Client: My target is a (2Fe-2S)-binding protein from Pseudomonadota: MTKRTIVLMALAEVPVDRGRQCKVEGLDLALFRIGDAAYAIADSCPHQGASLANGKLQGALVSCPAHGLKFDVRTGCSSVSAELRTGNYPVRVIDGQIVLDIEEPQPQGVKEC

The starting nanobody is: EVQLVESGGGVVQPGGSLRLSCAASGFTIGDYAMYWYRQAAGIERELIASISSDGSLLYVDSVKGRFTISRDNSENTMYLQMNSLRAEDTGLYYCAKHYQKFDPRTGILWARIDVWGQGTLVTVSS

Backbone model:
Amino acid sequence: MTKRTIVLMALAEVPVDRGRQCKVEGLDLALFRIGDAAYAIADSCPHQGASLANGKLQGALVSCPAHGLKFDVRTGCSSVSAELRTGNYPVRVIDGQIVLDIEEPQPQGVKEC
Amino acid sequence: EVQLVESGGGVVQPGGSLRLSCAASGFTIGDYAMYWYRQAAGIERELIASISSDGSLLYVDSVKGRFTISRDNSENTMYLQMNSLRAEDTGLYYCAKHYQKFDPRTGILWARIDVWGQGTLVTVSS
């Protein structure tokens, strides 16, 4: 099994009212900043695949630009349905840089919405 | 052909020092971010340090203050100076090359690790 951690970008360069789309090791992620923390979710809205990174971020909720559905960027969970979700991916901030931990693809093992 | 070759591993007592080298061929090392990883037996490979193309440095907390990453572009080689070594630093040490492309028109960042070295073994034991 191969696990790897990759540096994405400086936290300070992440927009504060939207996300940054990142294509990393075959993953399509939306990267968000809330204060001094960073979060990553799958970029594709589960409804029609629109880019969540291009949605408006208010607090922890990003609005899908195609349909207005809101997702909590910390978990990938929809604000209106326990069954609608995107993946979330562990990121950390080290020395002002956002790092992503990549290991074998795992579904979210516990449904938490 | 792009390659990374690590060297400098060995056996050292706790508190000792080692300097690892990562020689690059087939590309200019200063044009890319570069990484050091380590893997202890039975544990997942972990990032320990990186140096970006502009020289910005990153260290994880477990090595901060003890390890120093650097590079010499004239020798096309990256280094890891390891001081105050501990038993938990024992493992196989890898260097790796970052690939990144940013498209300013779309705002999309592509990133991956595209080359790994084969590793050099560091053993810290009394």

How does it sit?

Consultant: Its CDR3 pairs backbone to backbone with target Q21, K23 and E25. Binder Y35 and Y37 hold the target's N-terminal strand, while CDR2 meets target I94, D95 and Q97. Numbering is sequential along each chain, without an antibody scheme. All structures and binding effects here are computed, not measured in a laboratory.

Client: Take the binder swaps L58Y, Y59N, H98Y and A111Q. The original residues touch target I94/Q97, D95, I6 and K23 through E25, respectively.

Consultant: This mutant scores far below the start. With no reliable pose, no single swap can be blamed.

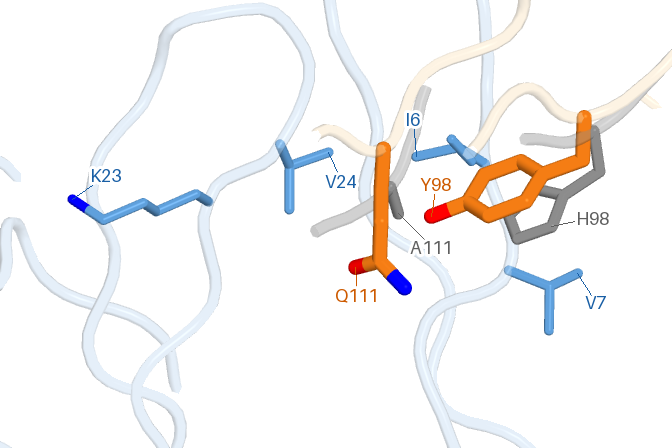
A111Q and H98Y overlaid on the starting pose near target I6 and K23, with old side chains gray, new ones orange and target residues blue. Each close-up shows one of several predicted models, with close polar atoms joined by dashes; the text follows the consensus of the predictions, so the two can differ.

Client: What about Y35P, F102V, I108M and L109P? Y35 holds target I6 and V7, F102 grazes R20, and the others line Q21 through K23.

Consultant: Predicted affinity decreases sharply, and the placement is uncertain. Proline lacks a backbone NH, so P109 could break the strand pairing.

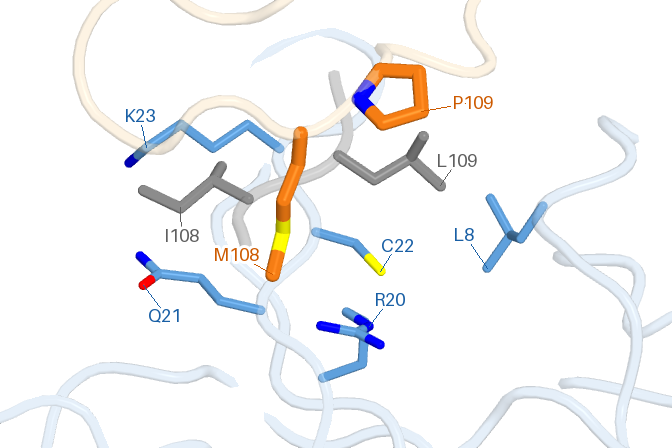
I108M and L109P on the starting pose, beside target Q21 through K23.

Client: And Y35D, G107M, I108D and R112Q? Besides those Y35 and I108 contacts, G107 brushes target R20 and Q21, and R112 rests against E25.

Consultant: The set is predicted to be very damaging, with no dependable pose. Losing the Y35 ring may contribute.

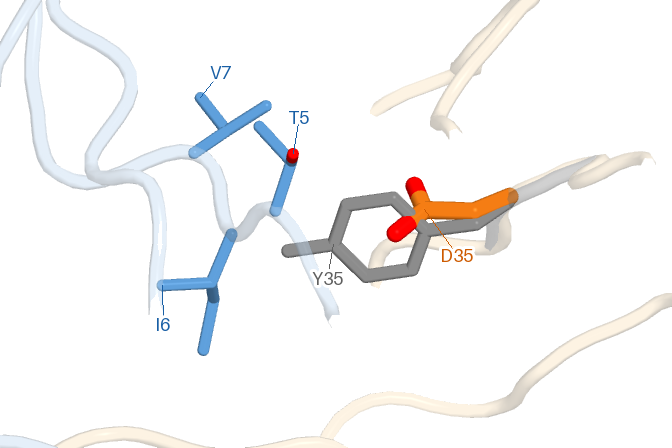
Y35D on the starting pose, beside target I6 and V7.

Client: What of R112Q alone, against target E25?

Consultant: It scores far below the start, again without a settled pose. The arginine's positive charge probably matters beside that glutamate.

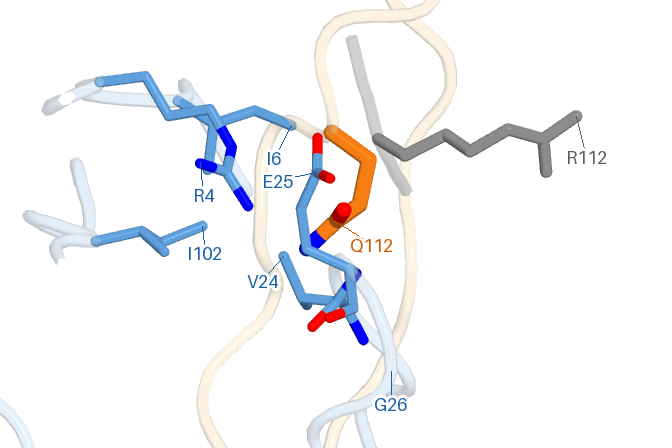
R112Q on the starting pose, near target E25.

Client: Q100 just reaches target L8. How does Q100S fare?

Consultant: Predicted affinity increases, making this the incumbent, the design that further swaps build on. Serine has no lasting contact and binder A111 loses target V24, so the contacts leave the gain unexplained.

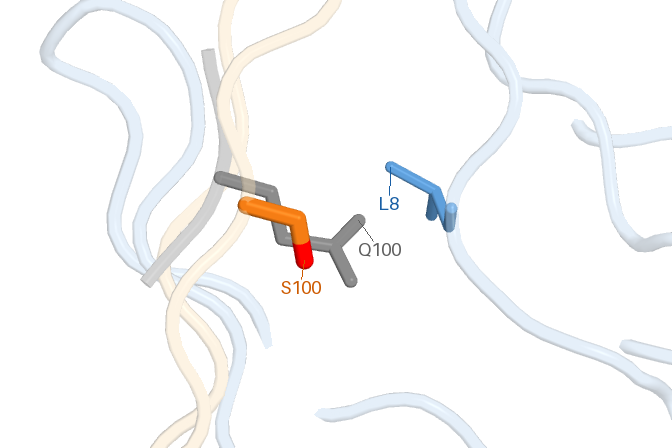
Q100S beside target L8.

Client: W110 lies against target K23. What does W110E do?

Consultant: It scores below the incumbent. Glutamate still touches K23, but opposite charge apparently cannot replace the broad ring.

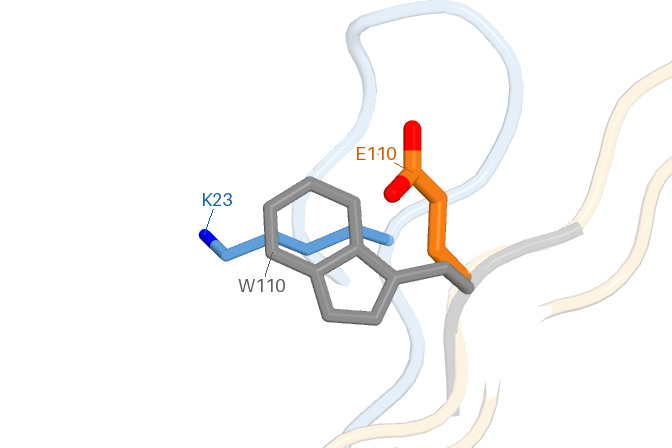
W110E beside target K23.

Client: Consider S56R, H98V, F102Y and W110D. S56 has no regular partner; the others touch target I6, R20 and K23, respectively.

Consultant: Together they are predicted to be advantageous, and all carry forward. Y102 hydrogen-bonds to target E13 and R20, and binder L57 gains a backbone bond to Q97. R56 skims target M9, A10, E13 and Q97, V98 leaves I6, and D110 only grazes K23. The added hydroxyl may help, but its effect is not isolated.

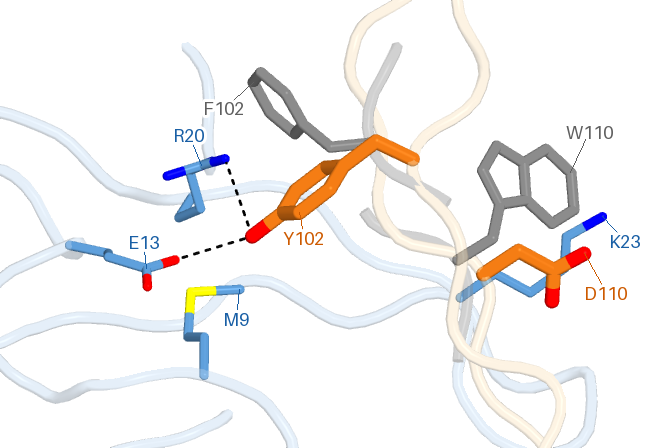
F102Y and W110D with target E13, R20 and K23.

Client: And Y102K, replacing that partner of target E13 and R20?

Consultant: Predicted affinity decreases steeply. Lysine finds no stable contact, the pose moves, and CDR2 loses its backbone bonds to target D95 and Q97. A positive charge likely suits R20 less than a ring does.

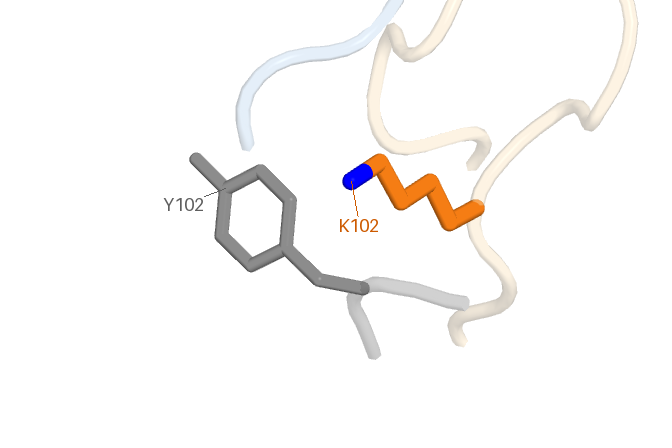
Y102K, with the old binder overlaid on the new pose.

Client: How about S50K, Y102V, R112L and I113E? S50 brushes target V7, Y102 holds E13 and R20, R112 meets E25, and I113 touches R4, I6 and E25.

Consultant: This mutant scores far below the incumbent and has no convincing placement. Removing both the ring at 102 and the charge at 112 is a plausible cause.

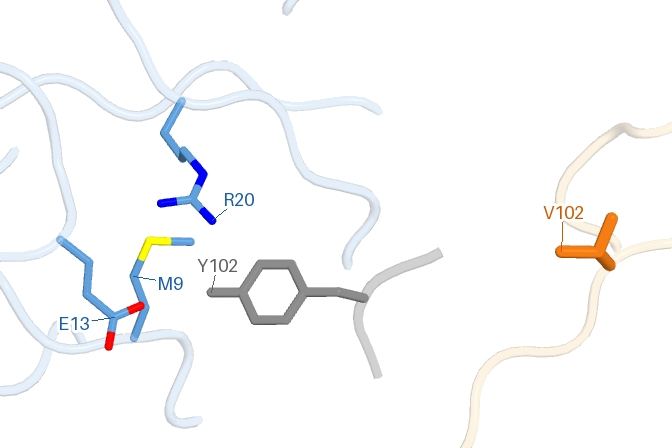
Y102V on the incumbent's pose, near target E13 and R20.

Client: A111 pairs with the backbone of target K23 and E25. What about A111I?

Consultant: It is predicted to be tolerated, scoring about level, so alanine stays. Isoleucine keeps the pairing and reaches target L8, but binder L109 loses L8 and M9, and Y102 its bond to E13. Gains and losses may cancel.

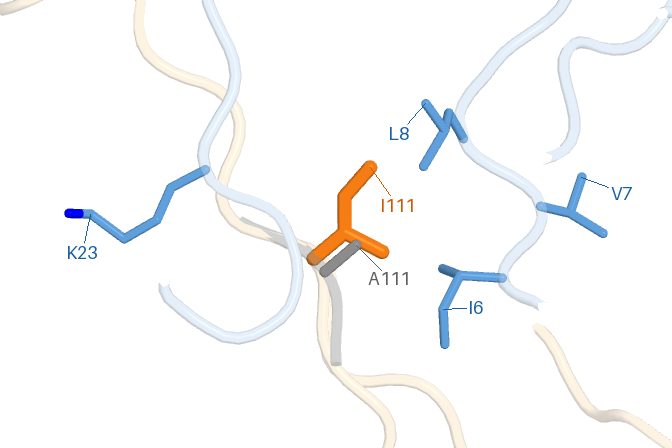
A111I near target L8 and K23.

Client: And Y35F, Y59F, Y102R and L109I? The tyrosines bond to target V7, D95 and E13/R20, respectively; L109 touches L8, M9, C22 and K23.

Consultant: The combination is predicted to be highly damaging, leaving no trustworthy pose. Deleting the Y35 hydroxyl or placing arginine near target R20 could each hurt.

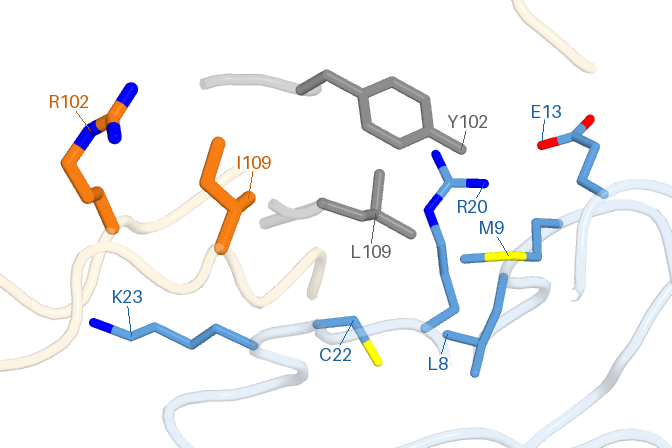
L109I and Y102R on the incumbent's pose, near target M9, R20 and C22.

Client: D110 grazes target K23. What happens with D110T?

Consultant: It scores above the incumbent and replaces it. Threonine also just grazes K23, binder I108 trades target C22 for K23, and Y102's bond to E13 and R112's contact with E25 lapse. As with W110E, the position seems to prefer a neutral side chain to an acid.

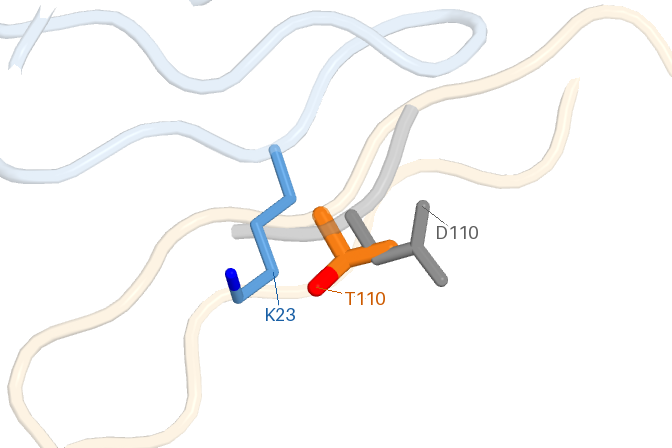
D110T beside target K23.

Client: I108 now spans target Q21 and K23. How is I108H?

Consultant: Predicted affinity decreases. Histidine keeps only Q21, perhaps because isoleucine better fits the hydrocarbon stem of K23.

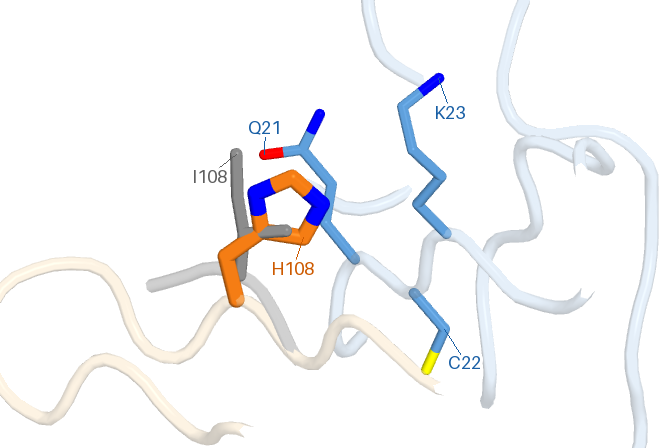
I108H with target Q21 and K23.

Client: And A111L, where alanine pairs with target K23 and E25?

Consultant: It is predicted to be damaging. Leucine keeps the pairing and adds target L8 and V24, but binder Y102 loses R20 and L109 loses L8. Its shape may disturb the loop more than isoleucine's does.

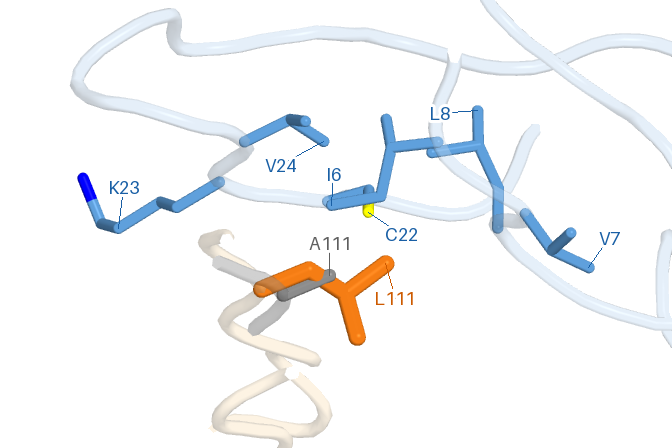
A111L among target L8, K23 and V24.

Client: What of L109I alone? Leucine nestles against target L8, M9 and C22 and pairs with Q21 and K23.

Consultant: It scores below the incumbent. The pairing survives, but isoleucine exchanges target L8 for R20, and binder Y102 loses its bond to R20. Branching nearer the backbone probably fits less well.

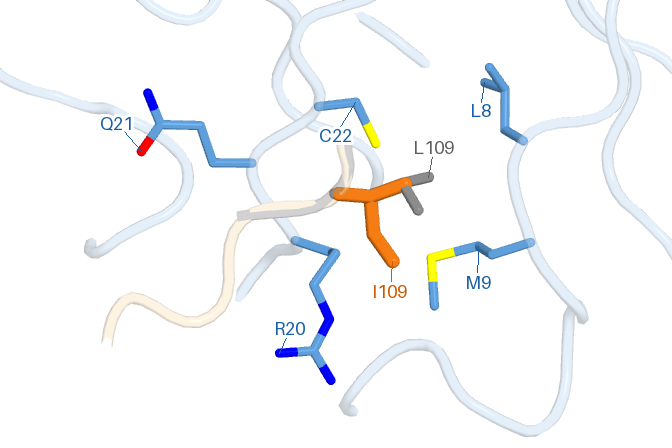
L109I among target L8, M9, R20 and C22.

Client: L58 sits against target V7, I94 and Q97. And L58Y by itself?

Consultant: Predicted affinity decreases greatly. Tyrosine trades target Q97 for V99, the nanobody shifts, and its Y59 loses the backbone bond to D95. The ring is likely too large here.

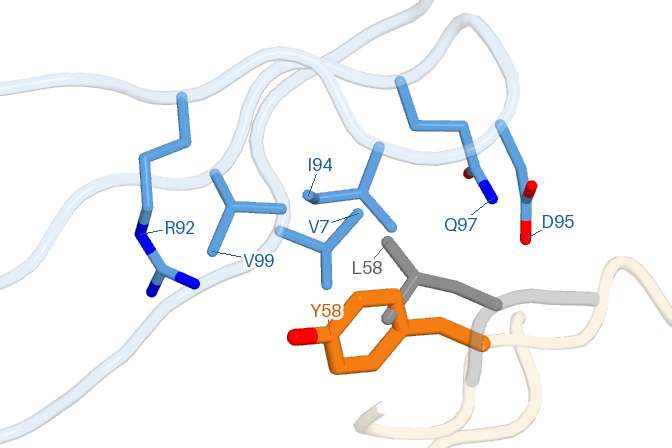
L58Y near target V7, I94 and V99.

Client: Y35 covers target I6 and V7 and bonds to the V7 backbone. What about Y35W?

Consultant: It scores far below the incumbent. Tryptophan retains the packing without the hydrogen bond, suggesting that the hydroxyl matters, though bulk may also count.

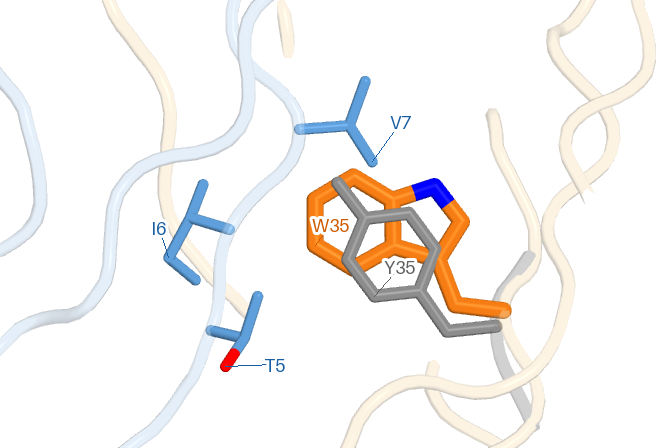
Y35W beside target I6 and V7.

Client: And R56K, K101S, T110D and A111I? R56 skims target A10, E13 and Q97, K101 has no steady partner, T110 grazes K23, and A111 pairs with K23 and E25.

Consultant: This mutant is predicted to be severely damaging. D110 meets target K23 and I111 reaches L8, but K56 and S101 hold nothing, binder Y102 loses R20, and L57 its bond to Q97. Restoring the acid at 110 probably contributes.

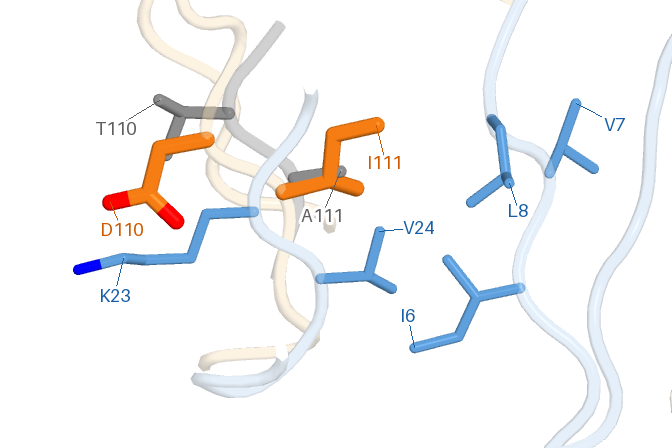
A111I and T110D near target L8 and K23.

Client: Which design ranks highest overall?

Consultant: The one carrying S56R, H98V, Q100S, F102Y and W110T scores far above the start, with a confidently modelled interface: EVQLVESGGGVVQPGGSLRLSCAASGFTIGDYAMYWYRQAAGIERELIASISSDGRLLYVDSVKGRFTISRDNSENTMYLQMNSLRAEDTGLYYCAKVYSKYDPRTGILTARIDVWGQGTLVTVSS

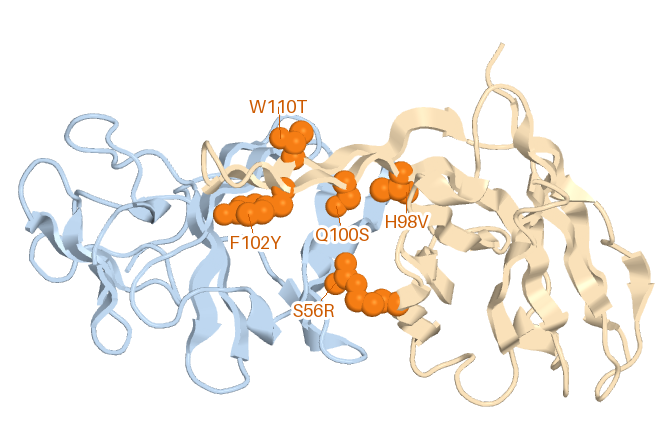
The final complex, with the target pale blue, the binder pale orange and side chains that differ from the start as orange spheres.

Client: So what does this target want from a binder?

Consultant: The predictions favor backbone pairing of binder 109 and 111 with target Q21, K23 and E25. Along that stretch they prefer isoleucine at 108, leucine at 109, neutral threonine at 110, alanine at 111 (isoleucine is tolerated) and arginine at 112. They also favor tyrosine at 35 for the target's V7 backbone, tyrosine at 102 against R20, and leucine at 58 against V7 and I94, flanked by backbone bonds to D95 and Q97.

They disfavor larger rings at 35 and 58, positive charge at 102, histidine at 108, acids at 110 and leucine at 111. Extra contacts seem to help little when they displace existing ones.